# Nanobody Mutations at an Acidic Site on UPF0178 Protein A2622_09365

## The chemical problem

The target is UPF0178 protein A2622_09365 from Bdellovibrionales, and the binder is a nanobody. The target site is crowded with acids: D7, D9, D52, D54, D57, D74, E109 and D119. Among them lie greasy surfaces, notably the aromatic ring of F53 and a patch formed by I75, L76 and V105. A loop from M111 to Y116 adds polar groups and the positive charge of R115. A binder must therefore answer negative charge and cover hydrophobic surface at the same time.

Structures and binding effects alike are model predictions here, and experiments could give different answers. Residues are numbered sequentially along each chain.

Target sequence: MIQIYIDADACPVKEETYKVAARYQIKTYVVANQYQKVPLDSLVEMKVVSNDFDATDDWIVSQVTNRDIVITTDILLAERCVNKQARVISPKGTEFTEDNIGSAVSNRELMQNLRYTGDVRGGPAAMDKKARSQFLGKLDQVIQSLKKK

Starting nanobody: QVQLVESGGGSVQAGGSLRLSCAASGSLYSLRGMAWFRQAPGKGREGVAVISKSPTYNDAVKGRFTISQDNAKNTLYLQMNSLKPEDTAMYYCAALSYKGKRGRKLDESSYDYWGQGTQVTVSS

The predicted pose of the binder on its target:
């Protein structure tokens, strides 16, 4: 059974994810250290974790299997999930894989993940229609791939 | 090695605002979080705000202070609004490497690197 885990501390594609997951009837966990409003939908669950460092990451990694999908901008979380053979998609619609994750970890910069979170005054630029479409297409493709196994 | 240099402290009357800056230099790719701490005379150092994937605030400052960053300048900020006399303290910038200790975000023992501090004084 496929499940989706959203690293929601700063995810700009939560609504897009809910739409695709609802079409496929896939359970989605929205994981953060602070409560966030989620759709009134039995397939969407808000998971609040502690304020400890890595609490979100640790919980997601403890839950994921090789049939699951993780949505995150966090390269270190992505590495841990890829090591468990979960499918990991960025909000930009790219997939982290065993082949590319080592380079991504080596090239990260200070607070790089915050550029995707909107916690800077002024925030990240709103995702345009093309970026949202790319994410939707990639998530759909990954779900179809997992369903054929 | 990471070096942290704070600035922007000063004196202000209650209700006023200040913006603190922390210039970071060195091996910054190794950091996964930065924070502001403060220490009032005769008290321990307490966490004020932390930024990693998202911001976390001490309840005493929530709604009044905002932590942010400028990646192009490698600078962390603390915007301090509606200042109160009890905000008077030495303010420190702190940083955590991605291989550092695991712990609570607002606990000083979680942080590897520290600046020298900048004084904030809020008068009645």
């Amino acid at each position: 059974m496929i499940q989706i885990y959203i690293d929601a501390d700063a995810c700009p594609v939560k609504e897009e994810t809910y739409k695709v997951a609802a079409r496929y009837q896939i359970k989605t966990y929205v994981v953060a250290n602070q409560y966030q409003k989620v759709p009134l939908d039995s397939l969407v669950e808000m998971k609040v974790v502690s304020n400890d460092f890595d609490a979100t990451d640790d919980w997601i990694v403890s839950q994921v299997t090789n049939r699951d999908i993780v949505i995150t901008t966090d390269i270190l979380l992505a590495e841990r999930c890829v090591n468990k053979q979960a499918r990991v998609i960025s909000p930009k619609g790219t997939e982290f894989t065993e082949d590319n994750i080592g380079s991504a970890v080596s090239n990260r910069e200070l607070m790089q993940n915050l550029r995707y979170t909107g916690d800077v005054r002024g925030g990240p630029a709103a995702m345009d229609k093309k970026a949202r479409s790319q994410f939707l297409g990639k998530l759909d493709q990954v779900i179809q791939s997992l369903k054929k196994k | 090695q990471v070096q942290l240099v704070e600035s922007g402290g000063g004196s202000v009357q209650a209700g006023g605002s200040l913006r603190l800056s922390c210039a970071a230099s060195g091996s910054l790719y190794s950091l996964r979080g930065m924070a502001w701490f403060r220490q009032a005379p005769g008290k321990g150092r307490e966490g004020v705000a932390v930024i990693s994937k998202s911001p976390t605030y001490n309840d005493a400052v929530k709604g009044r202070f905002t932590i942010s960053q400028d990646n192009a300048k490698n600078t962390l900020y603390l915007q301090m609004n509606s200042l109160k006399p009890e905000d008077t303290a030495m303010y420190y910038c702190a940083a955590l490497s991605y291989k550092g200790k695991r712990g609570r975000k607002l606990d000083e023992s979680s942080y590897d690197y520290w600046g020298q501090g900048t004084q904030v004084t809020v008068s009645s």

The model cannot place the starting nanobody reliably on the target, so its contacts cannot be described. It serves as the first baseline.

## Trial 1: L28I/R104N

Trial 1 pairs L28I, in CDR1, with R104N, in CDR3. The calculation sees essentially no change, and the baseline stays as it is. L28I only reshapes a greasy side chain, while R104N replaces a long, positively charged one with a shorter, neutral amide. Neither the old nor the new complex is placed reliably, so no contacts are available to explain the result.

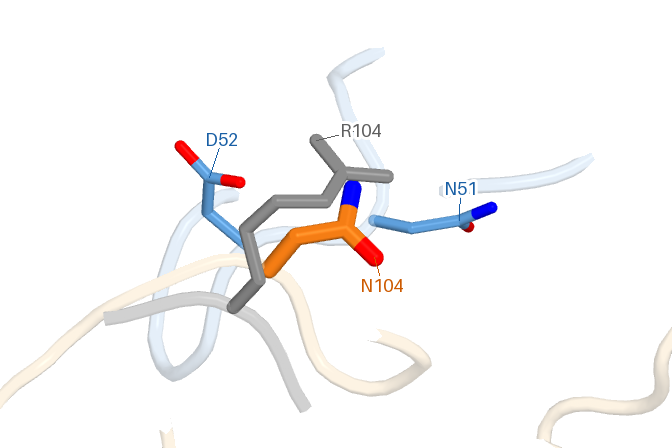
Close-up of R104N, with the old side chain in gray, the new one in orange and target residues N51 and D52 in blue. These views use one predicted model apiece and draw its polar contacts as dashes; some don't hold up in repeat predictions, and the text doesn't count them.

## Trial 2: L28I/Y98F/R104N

Trial 2 repeats those two mutations and adds Y98F in CDR3. The triple mutant is favored by the calculation and becomes the baseline. A docked arrangement can now be described: binder F98 lightly touches target N113, the backbone of N104 hydrogen-bonds to target D52, and I28 has no lasting contact. Since trial 1 lacks only Y98F, that mutation accounts for the difference in this background. Losing the tyrosine hydroxyl makes the side chain more hydrophobic, which may suit this site, though the light contact with N113 is thin evidence.

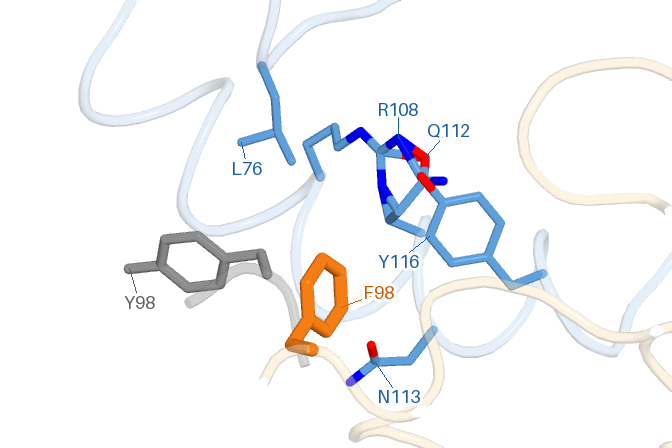
Close-up of Y98F, with target residues L76, R108, Q112, N113 and Y116.

## Trial 3: L31P/S52H

Trial 3 combines L31P in CDR1 with S52H in CDR2. The pair is predicted to be advantageous and is carried forward. L31 makes only slight contact with target N113 and Y116, whereas P31 rests firmly against Y116. Position 52 lies against target F53 both before and after, but histidine offers a larger, aromatic surface there, a plausible contribution.

The binder also shifts. F98 gains contact with Q112, while salt bridges from R32 to D54 and from K53 to D7 disappear, along with the packing of K105 on D52. The improvement is thus predicted despite lost charge pairs, and the two mutations cannot be credited separately.

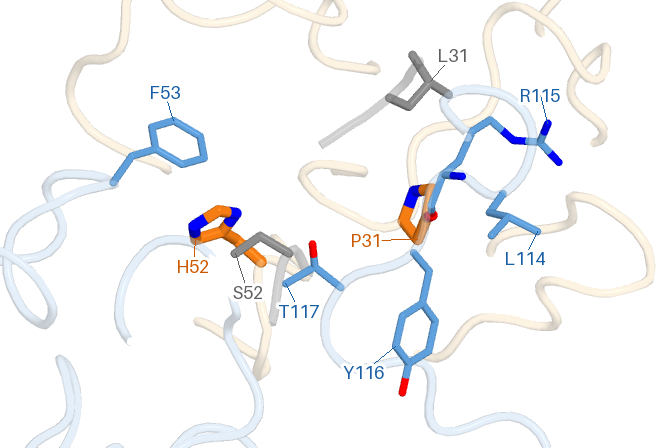
Close-up of L31P and S52H, with the old binder laid onto the new pose and target residues F53, L114, R115, Y116 and T117.

## Trial 4: Y29S/R102G

Trial 4 joins Y29S in CDR1 to R102G in CDR3. Predicted affinity rises by a large margin, and both mutations enter the baseline. Y29 has no lasting contact, but the S29 side chain hydrogen-bonds to the backbone of target E109. R102 begins in a salt bridge with target D54; G102 only grazes F53 and D54.

That charge pairing is not lost overall, because R32 now forms a salt bridge with D54. The backbone of S30 also bonds to that of M111, and P31 meets L114. In exchange, T56 and Y57 lose their contacts with Q34, and F98 leaves Q112. Smaller side chains at 29 and 102 may permit this new arrangement, but the trial does not separate their effects.

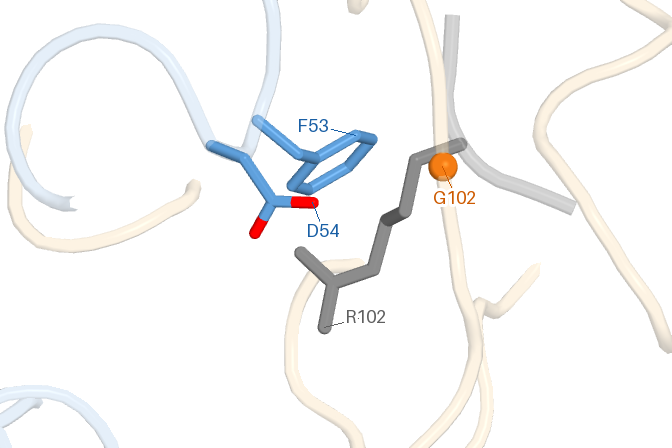
Close-up of R102G, with target residues F53 and D54.

## Trial 5: T56G/L96I

Trial 5 couples T56G in CDR2 with L96I in CDR3. The modelled interface improves plainly, and the pair is kept. T56 gives up a hydrogen bond to target N33, and G56 has no lasting contact in its place. Position 96 stays against F53, with isoleucine preserving the hydrophobic character of leucine.

Elsewhere, the R32 side chain gains a hydrogen bond to the backbone of F53, and framework residue Q69 settles against R115. These gains may outweigh the lost threonine bond, although the contacts do not show which mutation brings them about.

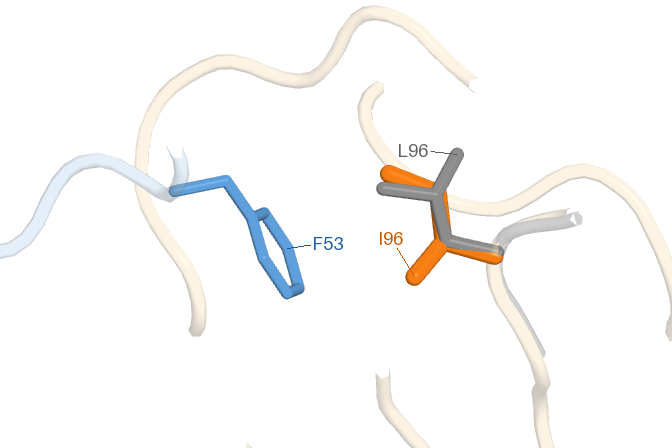
Close-up of L96I, with target residue F53.

## Trial 6: I51F/K53Y/I96M

Trial 6 brings together I51F and K53Y in CDR2 and I96M in CDR3. The combination is predicted to be severely damaging and is dropped. In the baseline, K53 lies among acids, touching D7, D9 and D74 and forming salt bridges with D7, D57 and D74. I96 covers F53, while I51 has no lasting target contact.

The variant is not placed reliably, so its new contacts are unknown. Tyrosine cannot supply lysine's positive charge, a likely handicap beside so many acids, but the other two mutations may share the blame.

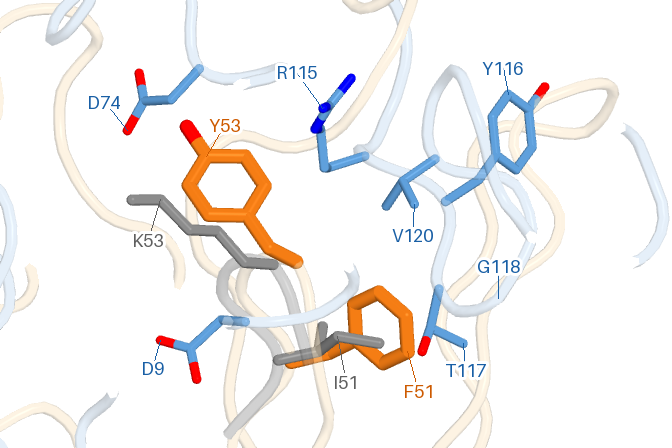
Close-up of K53Y and I51F, with the variant laid onto the earlier design's pose and target residues D9, D74, R115, Y116, T117, G118 and V120.

## Trial 7: N104T/Y111F

Trial 7 tests N104T with Y111F, both in CDR3. It is strongly disfavored by the calculation, leaving the baseline unchanged. Beforehand, the N104 backbone bonds to D52 and Y111 packs against F53. No dependable arrangement emerges afterward. Y111F keeps the aromatic ring and removes a hydroxyl, while N104T changes a side chain whose listed contact is made by the backbone. The contacts therefore do not explain so large a fall.

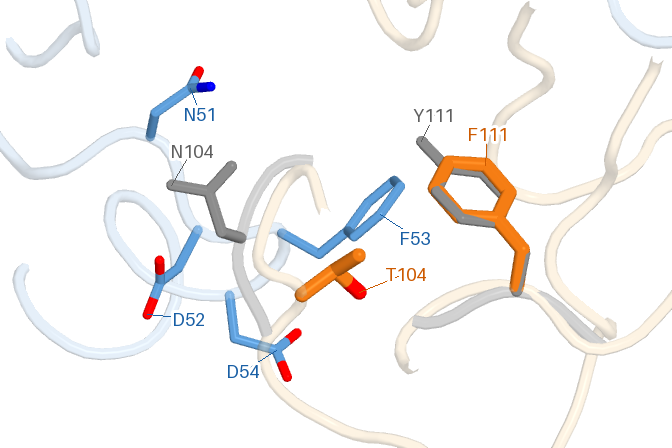
Close-up of N104T and Y111F, with the variant laid onto the earlier design's pose and target residues N51, D52, F53 and D54.

## Trial 8: I28V/G33E/S54E

Trial 8 sets I28V and G33E in CDR1 alongside S54E in CDR2. The triple mutant is expected to be a much weaker binder and is not adopted. I28 lightly touches the M111–L114 stretch, G33 brushes F53, and S54 brushes D9. The variant's own contacts cannot be read. Two added negative charges probably sit poorly against this acidic surface, though the trial cannot apportion the damage.

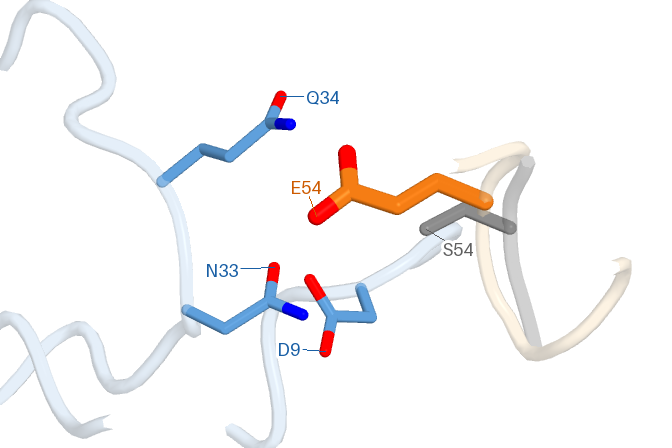
Close-up of S54E, with the variant laid onto the earlier design's pose and target residues D9, N33 and Q34.

## Trial 9: S29D/H52Y

Trial 9 pairs S29D in CDR1 with H52Y in CDR2. Predicted affinity falls sharply, and the baseline stands. S29 lies lightly against E109 and M111; D29 keeps no lasting contact. By contrast, Y52 still covers F53 and even gains a hydrogen bond to D74.

Other contacts disappear: the S30 backbone bond to M111, K53 against D7, and Q69 against R115. Repulsion between D29 and nearby E109 is a reasonable suspicion, but H52Y is not cleared by its retained contact.

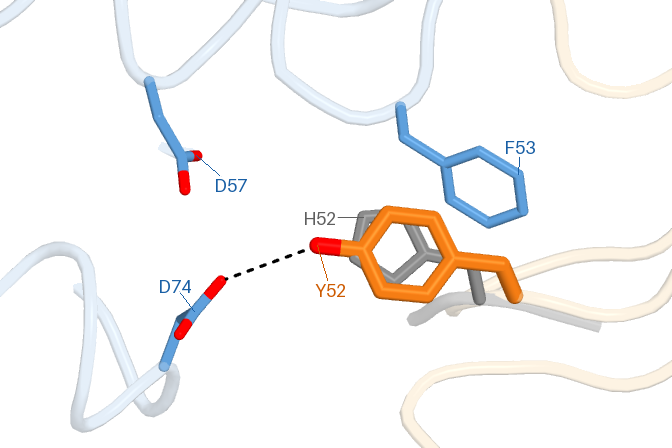
Close-up of H52Y, with target residues F53, D57 and D74.

## Trial 10: F98P/N104R

Trial 10 makes two CDR3 changes, F98P and N104R. The calculation disfavors them heavily, and neither is retained. In the baseline, F98 packs against I75, L76, V105, R108 and E109, while the N104 backbone bonds to D52. The new complex has no trustworthy placement. Proline lacks phenylalanine's broad aromatic ring and may cover the hydrophobic patch less well; the effect of N104R remains entangled with that change.

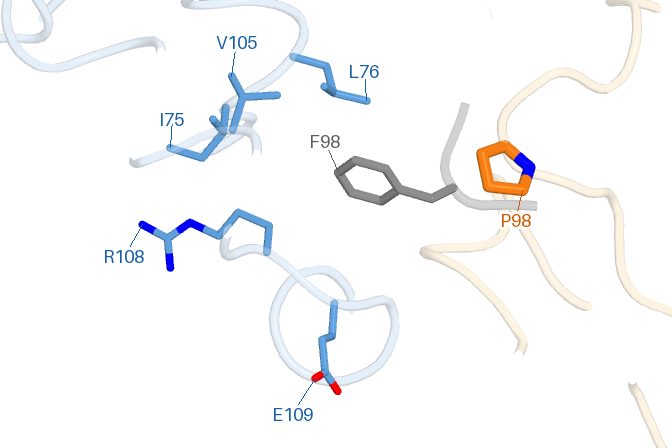
Close-up of F98P, with target residues I75, L76, V105, R108 and E109.

## Trial 11: S29Y/S110F

Trial 11 enlarges two serines, through S29Y in CDR1 and S110F in CDR3. The modelled interface deteriorates greatly, so the baseline is unchanged. S29 makes light contact with E109 and M111, and S110 packs on F53. Contacts after the change are undetermined. Added bulk at these already occupied positions may be hard to accommodate, even though an aromatic ring could in principle suit F53.

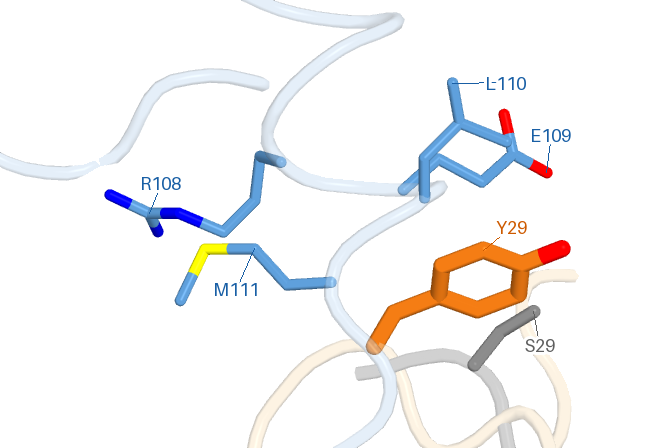
Close-up of S29Y, with the variant laid onto the earlier design's pose and target residues R108, E109, L110 and M111.

## Trial 12: I28N/F98N

Trial 12 introduces asparagine twice, as I28N in CDR1 and F98N in CDR3. The pair is predicted to be highly damaging and is set aside. I28's light contacts along M111–L114 vanish, as does F98's packing on I75, L76, V105, R108 and E109.

The binder shifts, and S30, P31 and R32 lose their respective contacts with M111, L114 and the F53 backbone. A polar amide is probably a poor replacement for an aromatic ring on this patch, but I28N may contribute too.

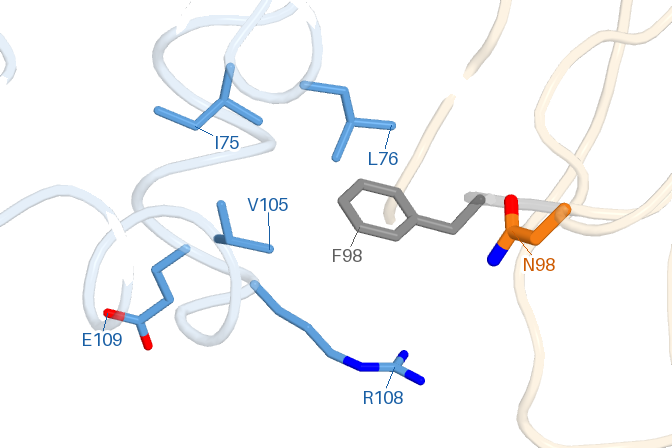
Close-up of F98N, with target residues I75, L76, V105, R108 and E109.

## Trial 13: S29D/P31S

Trial 13 changes two CDR1 positions, with S29D and P31S. The result is expected to be a far weaker binder, and the baseline remains. S29 lightly contacts E109 and M111, while P31 packs against L114. The variant is not placed reliably. An acid near E109 and a smaller, more polar residue facing L114 both look unfavorable, with no way to rank them.

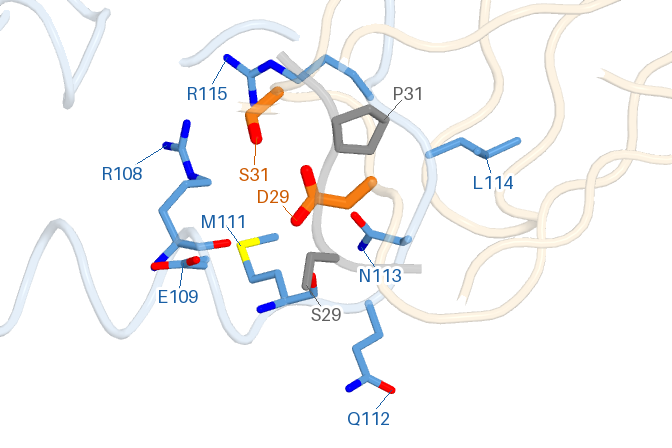
Close-up of P31S and S29D, with the variant laid onto the earlier design's pose and target residues R108, E109, M111, Q112, N113, L114 and R115.

## Trial 14: S30I/I96V

Trial 14 combines S30I in CDR1 with I96V in CDR3. Predicted affinity drops steeply, so neither mutation is kept. S30 starts with a backbone-to-backbone hydrogen bond to M111; I30 instead packs on R108, M111 and Q112. V96 still covers F53.

As the binder moves, P31 and M34 leave L114, and Q69 leaves R115. The bulkier isoleucine may disturb CDR1's fit, so its added packing does not translate into a predicted gain.

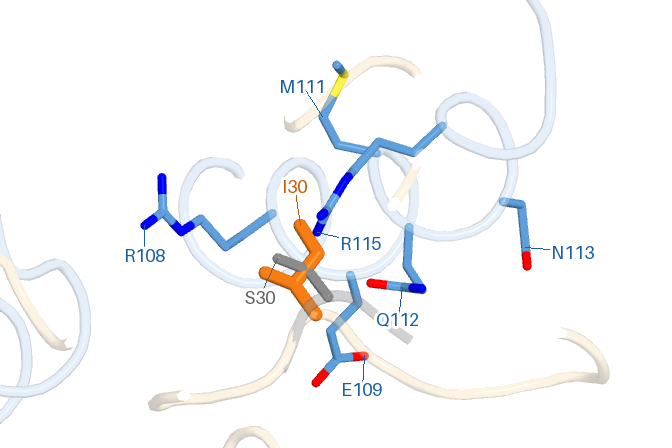
Close-up of S30I, with target residues R108, E109, M111, Q112, N113 and R115.

## Trial 15: R32Y/G103H

Trial 15 joins R32Y in CDR1 to G103H in CDR3. The calculation finds this pair strongly unfavorable, and the baseline holds. R32 packs on F53, hydrogen-bonds to its backbone and forms a salt bridge with D54. G103 shares a backbone-to-backbone bond with F53. The new contacts are unresolved. Tyrosine cannot replace arginine's charge beside D54, a probable cost, while G103H remains a possible second cause.

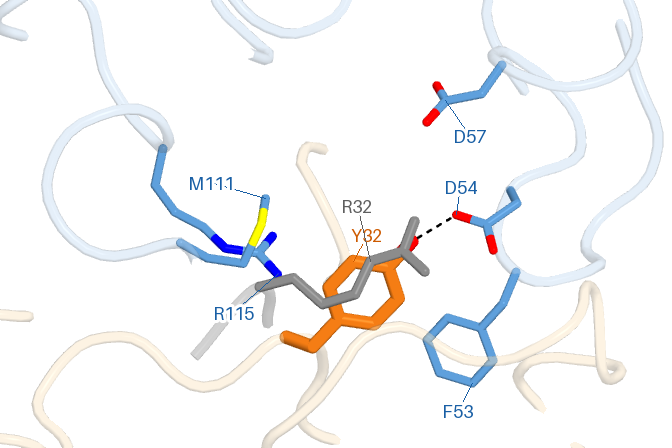
Close-up of R32Y, with target residues F53, D54, D57, M111 and R115.

## Trial 16: I28L/S54E

Trial 16 pairs I28L in CDR1 with S54E in CDR2. It is predicted to be severely damaging and is not carried forward. I28's light contacts along M111–L114 are lost, whereas E54 packs on D9 more fully than S54 does. Closer contact is no benefit if like charges repel, as they may here.

The binder shifts as well, costing S30, P31 and R32 their contacts with M111, L114 and the F53 backbone. I28L could also play a part.

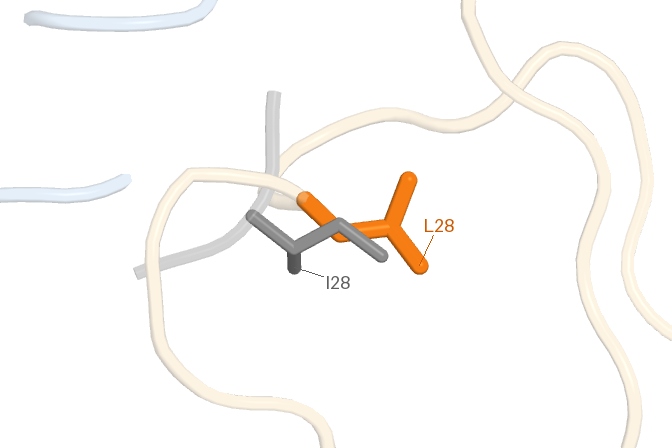
Close-up of I28L, with the old binder laid onto the new pose and no target residue close enough to be drawn.

## The best design

The best design overall is the one from trial 5. It carries L28I/Y29S/L31P/S52H/T56G/L96I/Y98F/R102G/R104N and is predicted to be a far stronger binder than the starting nanobody.

Final nanobody: QVQLVESGGGSVQAGGSLRLSCAASGSISSPRGMAWFRQAPGKGREGVAVIHKSPGYNDAVKGRFTISQDNAKNTLYLQMNSLKPEDTAMYYCAAISFKGKGGNKLDESSYDYWGQGTQVTVSS

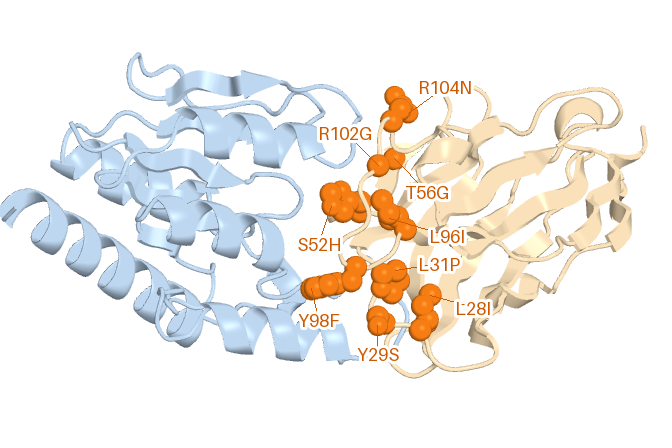
The whole final complex, with the target in pale blue, the binder in pale orange and the side chains that differ from the start as orange spheres.

## What this target wants from a binder

The predictions favor a hydrophobic aromatic residue at position 98, over I75, L76 and V105. Y98F has the clearest support, because trials 1 and 2 isolate it; proline and asparagine fare badly there, though always with a partner mutation.

Around F53, the favored interface uses H52, I96, S110 and Y111. Contact with F53 is not sufficient by itself, since Y52 and V96 retain it in disfavored combinations.

Positive charge suits the acids: K53 faces D7, D57 and D74, and R32 faces D54. Their tyrosine replacements are disfavored in combinations, yet trial 3 improves despite losing some of these salt bridges, so no single pair appears decisive.

In CDR1, the model favors small, neutral S29 and S30, with P31 against L114. Added acids deserve particular caution: S29D and S54E each appear in two strongly disfavored combinations. Bulk at 29 or 30 is also suspect. Backbone bonds from S30, G103, N104 and K105 help hold the loops, so mutations there may matter even when the side chain makes no listed bond. Because most mutations were tested together, these remain preferences to test singly, not settled rules.